Antibody Fv design against the DUF4219 domain-containing protein of Prunus armeniaca

Target sequence (residues cited without a prefix): MERQYGSSSHPPQFNGENYGEWKARIQAYIWAQGDDVWDLVLEGYAAPTKTERTIEKRKIETKDGVEEKDVVVSEFQIPKPKIEWTAEEKAMSVYNQKGIHAIFVAISSEQFAHIRNCKTSKEVWDNLIIVQGE

Starting Fv (heavy chain H: and light chain L:, each numbered sequentially): VH: QVQLQESGPGLVKPSETLSLTCTVSGGVFDSRNFLWTWIRQSPGKGLEWIGHIEVDGSAYYNPSLKSRLTISIDTSKTQFSLKLSSVTAADTAIYYCVRVRRRLFIIIWGQGTMVTVSS VL: DIQMTQSPSSLSASVGDRVTITCQASQDIDKELNWYQQKPGKAPKLLIYDASNLATGVPSRFSGSGSGTDFTFTISSLQPEDIATYFCQHLDDDSSAFGGGTKVEIK

Here is the predicted structure of the unmutated complex.
Amino acid sequence: MERQYGSSSHPPQFNGENYGEWKARIQAYIWAQGDDVWDLVLEGYAAPTKTERTIEKRKIETKDGVEEKDVVVSEFQIPKPKIEWTAEEKAMSVYNQKGIHAIFVAISSEQFAHIRNCKTSKEVWDNLIIVQGE
Amino acid sequence: QVQLQESGPGLVKPSETLSLTCTVSGGVFDSRNFLWTWIRQSPGKGLEWIGHIEVDGSAYYNPSLKSRLTISIDTSKTQFSLKLSSVTAADTAIYYCVRVRRRLFIIIWGQGTMVTVSS
Amino acid sequence: DIQMTQSPSSLSASVGDRVTITCQASQDIDKELNWYQQKPGKAPKLLIYDASNLATGVPSRFSGSGSGTDFTFTISSLQPEDIATYFCQHLDDDSSAFGGGTKVEIK
Repeated sequence: MERQYGSSSHPPQFNGENYGEWKARIQAYIWAQGDDVWDLVLEGYAAPTKTERTIEKRKIETKDGVEEKDVVVSEFQIPKPKIEWTAEEKAMSVYNQKGIHAIFVAISSEQFAHIRNCKTSKEVWDNLIIVQGE
Repeated sequence: QVQLQESGPGLVKPSETLSLTCTVSGGVFDSRNFLWTWIRQSPGKGLEWIGHIEVDGSAYYNPSLKSRLTISIDTSKTQFSLKLSSVTAADTAIYYCVRVRRRLFIIIWGQGTMVTVSS
Repeated sequence: DIQMTQSPSSLSASVGDRVTITCQASQDIDKELNWYQQKPGKAPKLLIYDASNLATGVPSRFSGSGSGTDFTFTISSLQPEDIATYFCQHLDDDSSAFGGGTKVEIK
């Protein structure tokens, strides 16, 4: 019989019964790993972005003839490459993964199917709430 | 979405105490990662940091206001507050409550509330 | 306590110009300095934190540099939407101070 209540090294296991009690216990387990881990479960992780530019070559007449010049035509946000992440940005990604991992290892295969593709601990948490009818 | 909302009287008489409360909803309150901050802005002085408080009750004040200033926090109500005693016309300003997440400086501002000190 | 001296108090420039604003701290603050943009009727918006880090979603024409006591904020090519007042701020866990602000206008 699997352990229901968890320990400092193992999260409390959800056996499909008493979801409200298990939710309180898993919240306590996650929060014990640090405020940063629990903060992200509630508020959500967003990966850092950077600004990128689209450049168009245009032909411009000059006194010496026609020249091609690069013109910036748009700016937009793209994912920031991980090699460019600050130490703080890297740490936030780890906190997100810790929250995801705690929940993933605490639930059954049936429940896991609803959340296995979630990318943030907030998505995992919010979708689990929906599945359980709360 | 985290929301911060200032509340309190918009008009305060000179020599009395200005009292404001910031009510926080839709986000994390009980965390050591946040500085719960009061900032004001007057027409003649620009932005002025008043002070901030952490969830454990540790408060830090602008030295120019410290003798008249108390900031407090109530985690059970998800509120933090400002009391500034002995106000004068120089304390007339828009008052903002602000949540600052240290390290990444993710900053969430309240709407601001105008406080006028006048007879 | 720490005081921030920001200059100039105002400036006028043409679209496409490089704009430079400076802040000087009364004592060494390492890199604990932020830059904000404020448009009329709105709360300030963070542009740069820790002297040189661009906040998420902020255009790359904004940049900051410096450490210790001398800090510089630059707009590489001024745009019409950059009309605003800009502030520096020192902030650590137990204190903060703002510079006096720089009003930026288009000629």

All structures and binding effects here are computed, and none are measured.

1. With H:Gly27 to His in CDR-H1 and H:Arg103 to Trp in CDR-H3, the binder is predicted to fall far short of the baseline, which is the starting design. The original residues only graze the target, H:Gly27 at Glu43 and H:Arg103 at Glu88. The variant has no reliable binding pose, so added bulk is a possible cause, but neither change can be singled out.

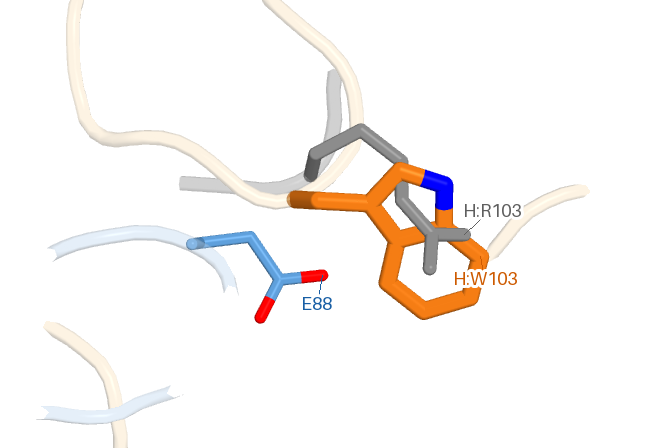
H:Arg103 to Trp near Glu88, with the old side chain gray, the new one orange and target residues blue. Dashes in these pictures mark polar contacts in a single prediction; a bond that most other predictions lack is treated as absent in the text.

2. Carrying H:Asn33 to His, the modelled complex appears far less stable than the baseline. This CDR-H1 asparagine hydrogen-bonds to Asp36 and Asp39 on a target helix. With histidine the model finds no convincing pose, perhaps because a rigid ring cannot place its donors where the amide does.

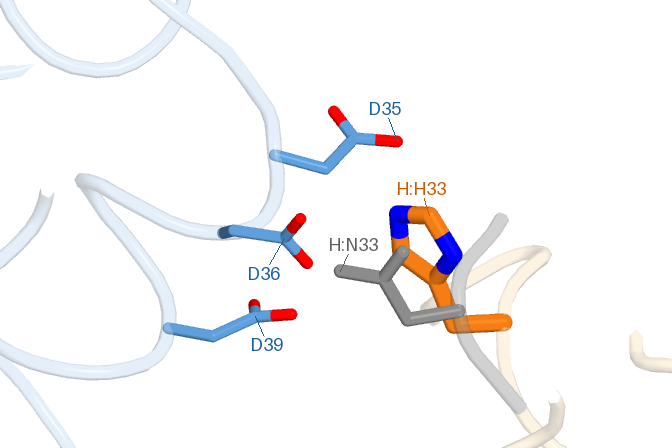
H:Asn33 to His beside Asp35, Asp36 and Asp39.

3. The H:Ile106 to Gln variant is expected to bind more tightly and becomes the baseline. Neither residue at this CDR-H3 position holds a steady target contact, so the benefit is probably indirect. L:Thr56 gains a hydrogen bond to the Thr49 backbone, and L:Gly57 takes over from L:Val58 in bonding to Thr51. Against that, H:Asp30 and H:Ser31 stop packing on Trp31 and Asp35, and L:Glu81 approaches the like-charged Glu75.

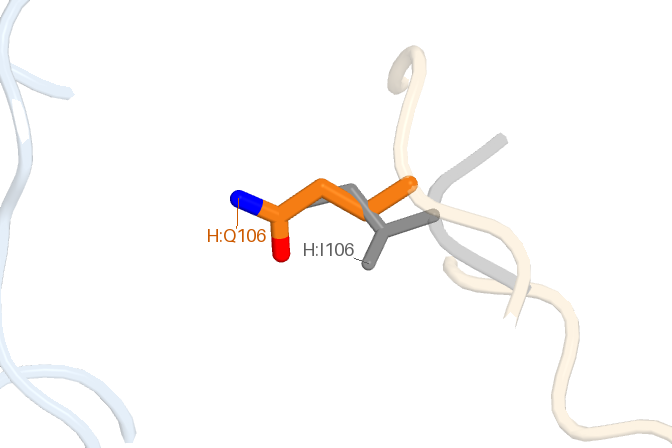
H:Ile106 to Gln, with no target residue near enough to draw.

4. With H:Arg103 to Asn, the binder is predicted to perform about like the baseline, which stays. In the current pose the arginine forms a salt bridge with Asp36, whereas asparagine merely brushes Glu88. That bridge seems dispensable, at least with a small polar replacement.

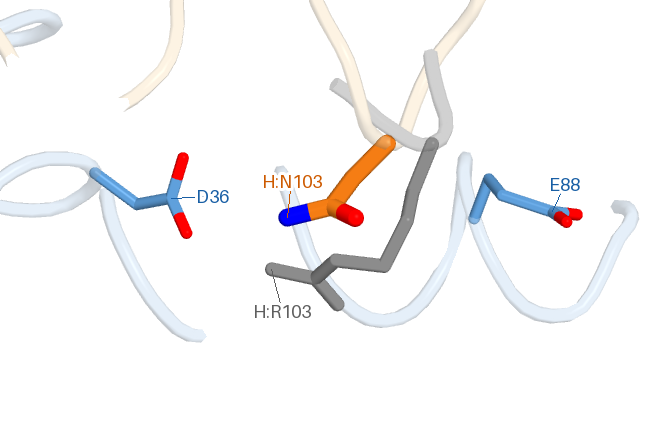
H:Arg103 to Asn, shown with Asp36 and Glu88.

5. Carrying H:Arg103 to Met, the computed complex appears less stable than the baseline. Methionine gives up the Asp36 salt bridge and skims Glu88, just as asparagine does, so the contacts don't explain the difference. A nonpolar chain may simply be less suited to these acidic surroundings.

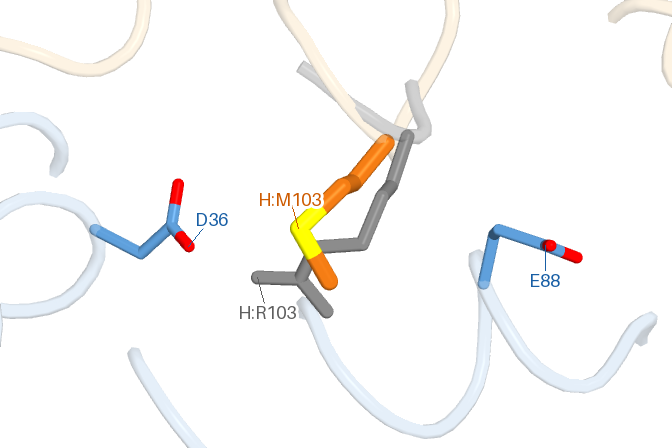
H:Arg103 to Met, shown with Asp36 and Glu88.

6. The L:Thr56 to Ile variant is expected to bind less tightly than the baseline. This CDR-L2 threonine hydrogen-bonds to the backbone of Thr49 in a target strand. Isoleucine has no hydroxyl and keeps no lasting contact, and the neighboring bond from L:Gly57 to Thr51 goes too. A polar group here apparently helps hold the light chain against the strand.

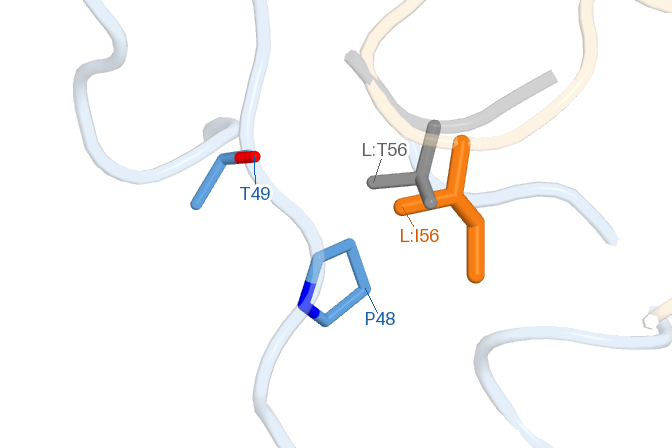
L:Thr56 to Ile next to Pro48 and Thr49.

7. With H:Val28 to Ala and H:Arg103 to Asn, the binder is predicted to outperform the baseline, and both changes are kept. Alanine, in CDR-H1, lets go of Leu42 but retains the packing on Asp39 and Glu43 and the backbone hydrogen bond to Glu43. H:Asn103 again trades the Asp36 bridge for a glancing touch on Glu88. Since that change alone is neutral in round 4, the gain points to alanine, which may let the loop sit closer. H:Val2, H:Asp30 and H:Ser31 now pack on Glu43, Trp31 and Asp35 respectively, although H:Leu104 leaves Glu88 and Met92 and L:Thr56 loses its Thr49 bond.

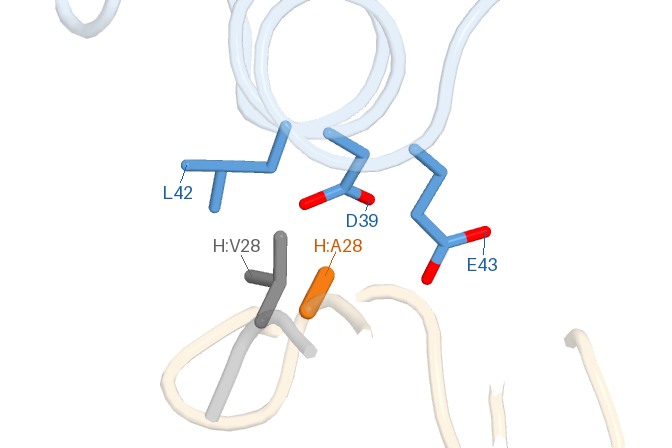
H:Val28 to Ala beside Asp39, Leu42 and Glu43.

8. Carrying H:Phe34 to Tyr and H:Asn103 to Tyr, the modelled complex appears far less stable than the baseline. H:Tyr34 adds a hydrogen bond to Asp39 while still packing on it, and H:Tyr103 only grazes Glu88. H:Leu104 replaces H:Phe105 against Glu88, but H:Ala28 stops packing on Glu43 and H:Asp30 leaves Trp31. Either tyrosine could be responsible, and the new hydrogen bond does not rescue the pair.

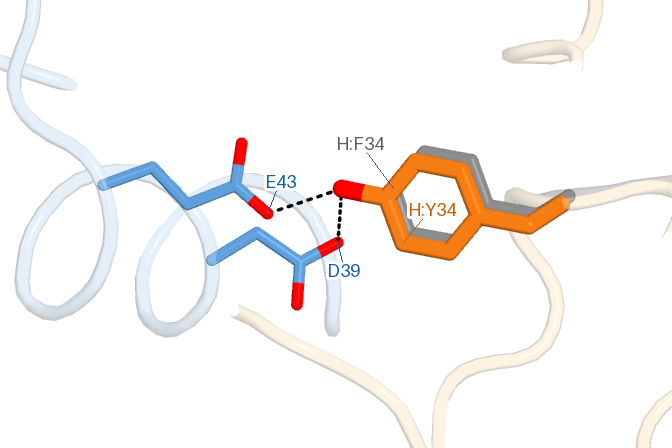
H:Phe34 to Tyr near Asp39 and Glu43.

9. The variant with H:Gly27 to Ala and H:Asn33 to Ser is expected to bind less tightly than the baseline. Alanine brushes Glu43 as glycine does, while the shorter serine keeps the Asp36 hydrogen bond and loses the one to Asp39. New links from H:Arg101 to Glu43, L:Tyr49 to Glu88 and L:Thr56 to Thr49 don't compensate. The cost could lie in the missing bond, reduced loop flexibility or both.

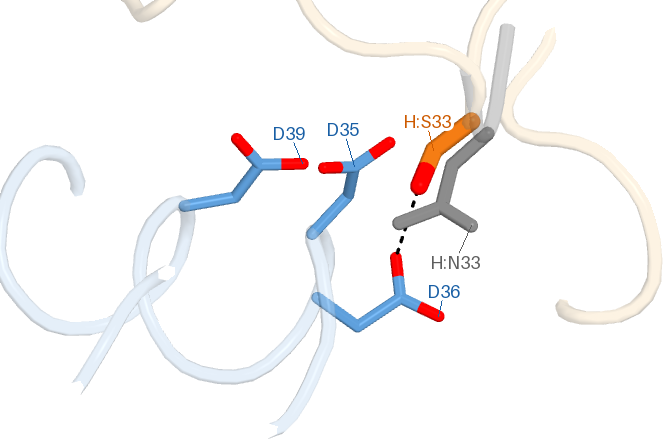
H:Asn33 to Ser beside Asp35, Asp36 and Asp39.

10. With H:Phe34 to Arg, the binder is predicted to do far worse than the baseline. Phenylalanine packs on Asp39, and a positive charge might seem a natural partner, yet no dependable pose emerges. The ring may support the shape of CDR-H1 in a way arginine cannot.

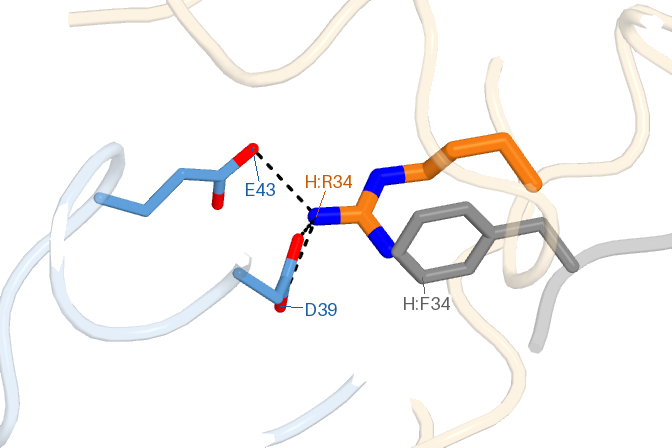
H:Phe34 to Arg near Asp39 and Glu43.

11. Carrying H:Gly27 to Ile and H:Ser31 to Phe, the computed complex appears far less stable than the baseline. Glycine lies at the edge of Glu43, and serine packs on Asp35 and hydrogen-bonds to Asp39. The variant lacks a credible pose. Both changes put hydrophobic bulk beside acidic residues, and phenylalanine also removes a donor, but their effects can't be separated.

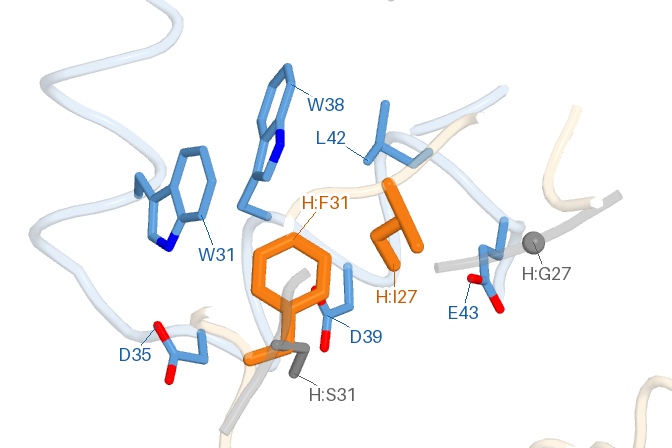
H:Ser31 to Phe and H:Gly27 to Ile, shown with Trp31, Asp35, Trp38, Asp39, Leu42 and Glu43.

12. The H:Ala28 to Tyr variant is expected to bind less tightly than the baseline. Tyrosine keeps alanine's contacts and reaches Trp31, Trp38 and Leu42 as well, and H:Arg101 gains a bridge to Glu43. However, H:Val2, H:Asp30 and H:Ser31 all lose the packing gained in round 7. The ring probably wins its contacts by displacing its neighbors, consistent with alanine also beating valine.

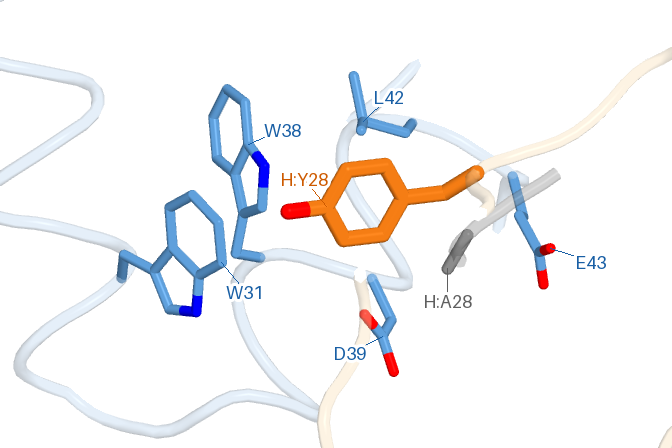
H:Ala28 to Tyr among Trp31, Trp38, Asp39, Leu42 and Glu43.

13. With H:Ser31 to Asn, the binder is predicted to outperform the baseline and replaces it. Asparagine preserves serine's packing on Asp35 and hydrogen bond to Asp39, and adds packing on Asp39 and a bond to Asp36. The longer amide seems well suited to spanning these carboxylates. H:Asn103 and H:Leu104 also engage Asp36, and H:Arg101 bridges to Glu43. In exchange, H:Asn33 and H:Phe34 release Asp39, and H:Ala28 stops packing on Glu43.

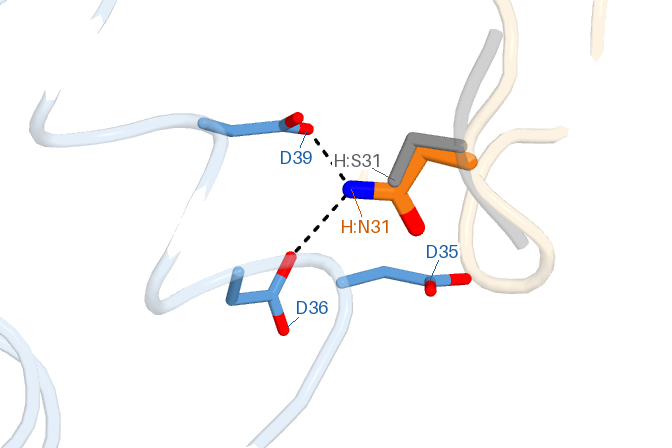
H:Ser31 to Asn beside Asp35, Asp36 and Asp39.

14. Carrying H:Gly27 to Asp and H:Arg32 to Leu, the modelled complex appears far less stable than the baseline. H:Arg32 in CDR-H1 holds Asp35 through a salt bridge and a backbone hydrogen bond, while H:Gly27 just skims Glu43. No trustworthy pose remains. Leucine cannot form the bridge and aspartate could repel Glu43, so either might contribute.

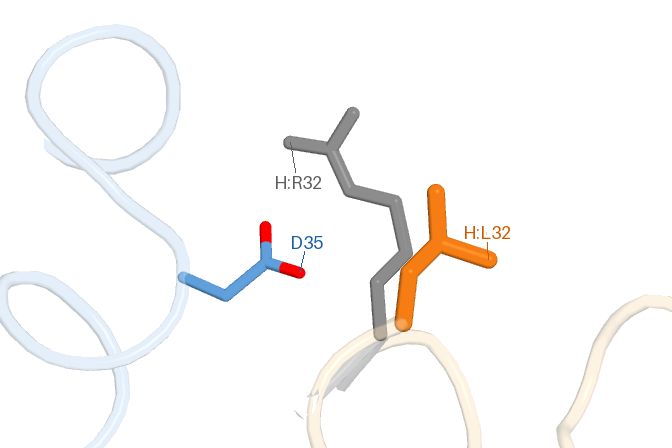
H:Arg32 to Leu near Asp35, with the variant laid onto the earlier design's pose.

15. The L:Thr56 to Asp variant is expected to bind far less tightly than the baseline. Threonine now packs on Pro48 and again bonds to the Thr49 backbone. Aspartate keeps that bond but loses the packing and brings a negative charge close to Glu89. H:Gln106 also leaves Met92, and L:Tyr49 and L:Asn53 stop packing on Thr86. Together with round 6, this suggests the site prefers a polar but uncharged residue.

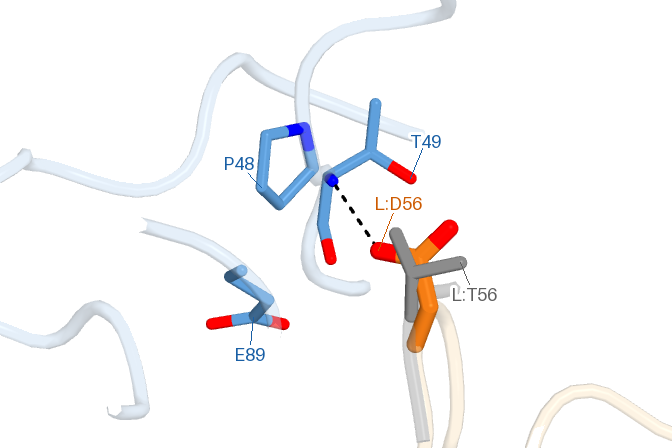
L:Thr56 to Asp, shown with Pro48, Thr49 and Glu89.

16. With H:Asp30 to Glu, the binder is predicted to perform about like the baseline, so aspartate stays. Both side chains pack on Trp31, suggesting that this CDR-H1 position tolerates the extra length. L:Asp50 is no longer close to the like-charged Glu88, but that brings no clear benefit.

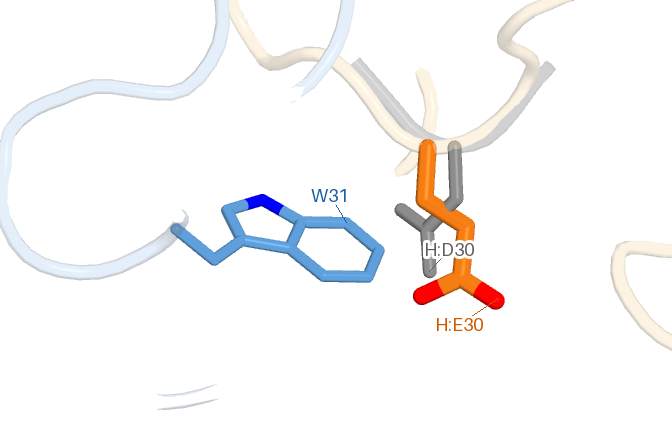
H:Asp30 to Glu against Trp31.

The best design overall comes from round 13 and carries H:Val28 to Ala, H:Ser31 to Asn, H:Arg103 to Asn and H:Ile106 to Gln. It is predicted to bind far better than the start, with moderate confidence in the modelled interface.

Final Fv: VH: QVQLQESGPGLVKPSETLSLTCTVSGGAFDNRNFLWTWIRQSPGKGLEWIGHIEVDGSAYYNPSLKSRLTISIDTSKTQFSLKLSSVTAADTAIYYCVRVRRNLFQIIWGQGTMVTVSS VL: DIQMTQSPSSLSASVGDRVTITCQASQDIDKELNWYQQKPGKAPKLLIYDASNLATGVPSRFSGSGSGTDFTFTISSLQPEDIATYFCQHLDDDSSAFGGGTKVEIK

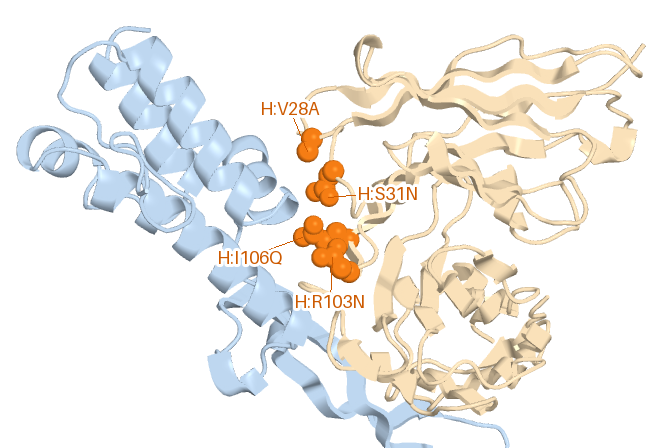
The whole final complex, with the target pale blue, the binder pale orange and side chains that differ from the start as orange spheres.

The predictions favor a binder that meets the acidic helical face of Asp35, Asp36, Asp39 and Glu43 with arginines and compact hydrogen-bond donors. H:Arg32 pairs with Asp35, H:Arg99 with Glu43, and H:Arg101 with Asp36, Asp39 and Glu43, although none of these arginines is changed on its own. Asparagine is preferred at H:31 and H:33 and is acceptable at H:103. Alanine suits H:28, phenylalanine is best retained at H:34, and either acidic residue at H:30 can rest on Trp31. Glycine is the cautious choice at H:27, since every variant replacing it fares worse, though always with another change present.

Further along the interface, H:Leu104, H:Phe105 and H:Gln106 cover the helix bearing Glu88, Met92 and Tyr95, with L:Tyr49 holding Thr86 and Glu88. The strand at Thr49 and Thr51 is met by L:Gly57 and L:Thr56, where the small, neutral hydroxyl side chain is favored.

The modelled results argue against added bulk in CDR-H1, methionine at H:103, and a hydrophobic or acidic residue at L:56. They also caution against choosing a side chain for its own extra contacts when its neighbors lose theirs.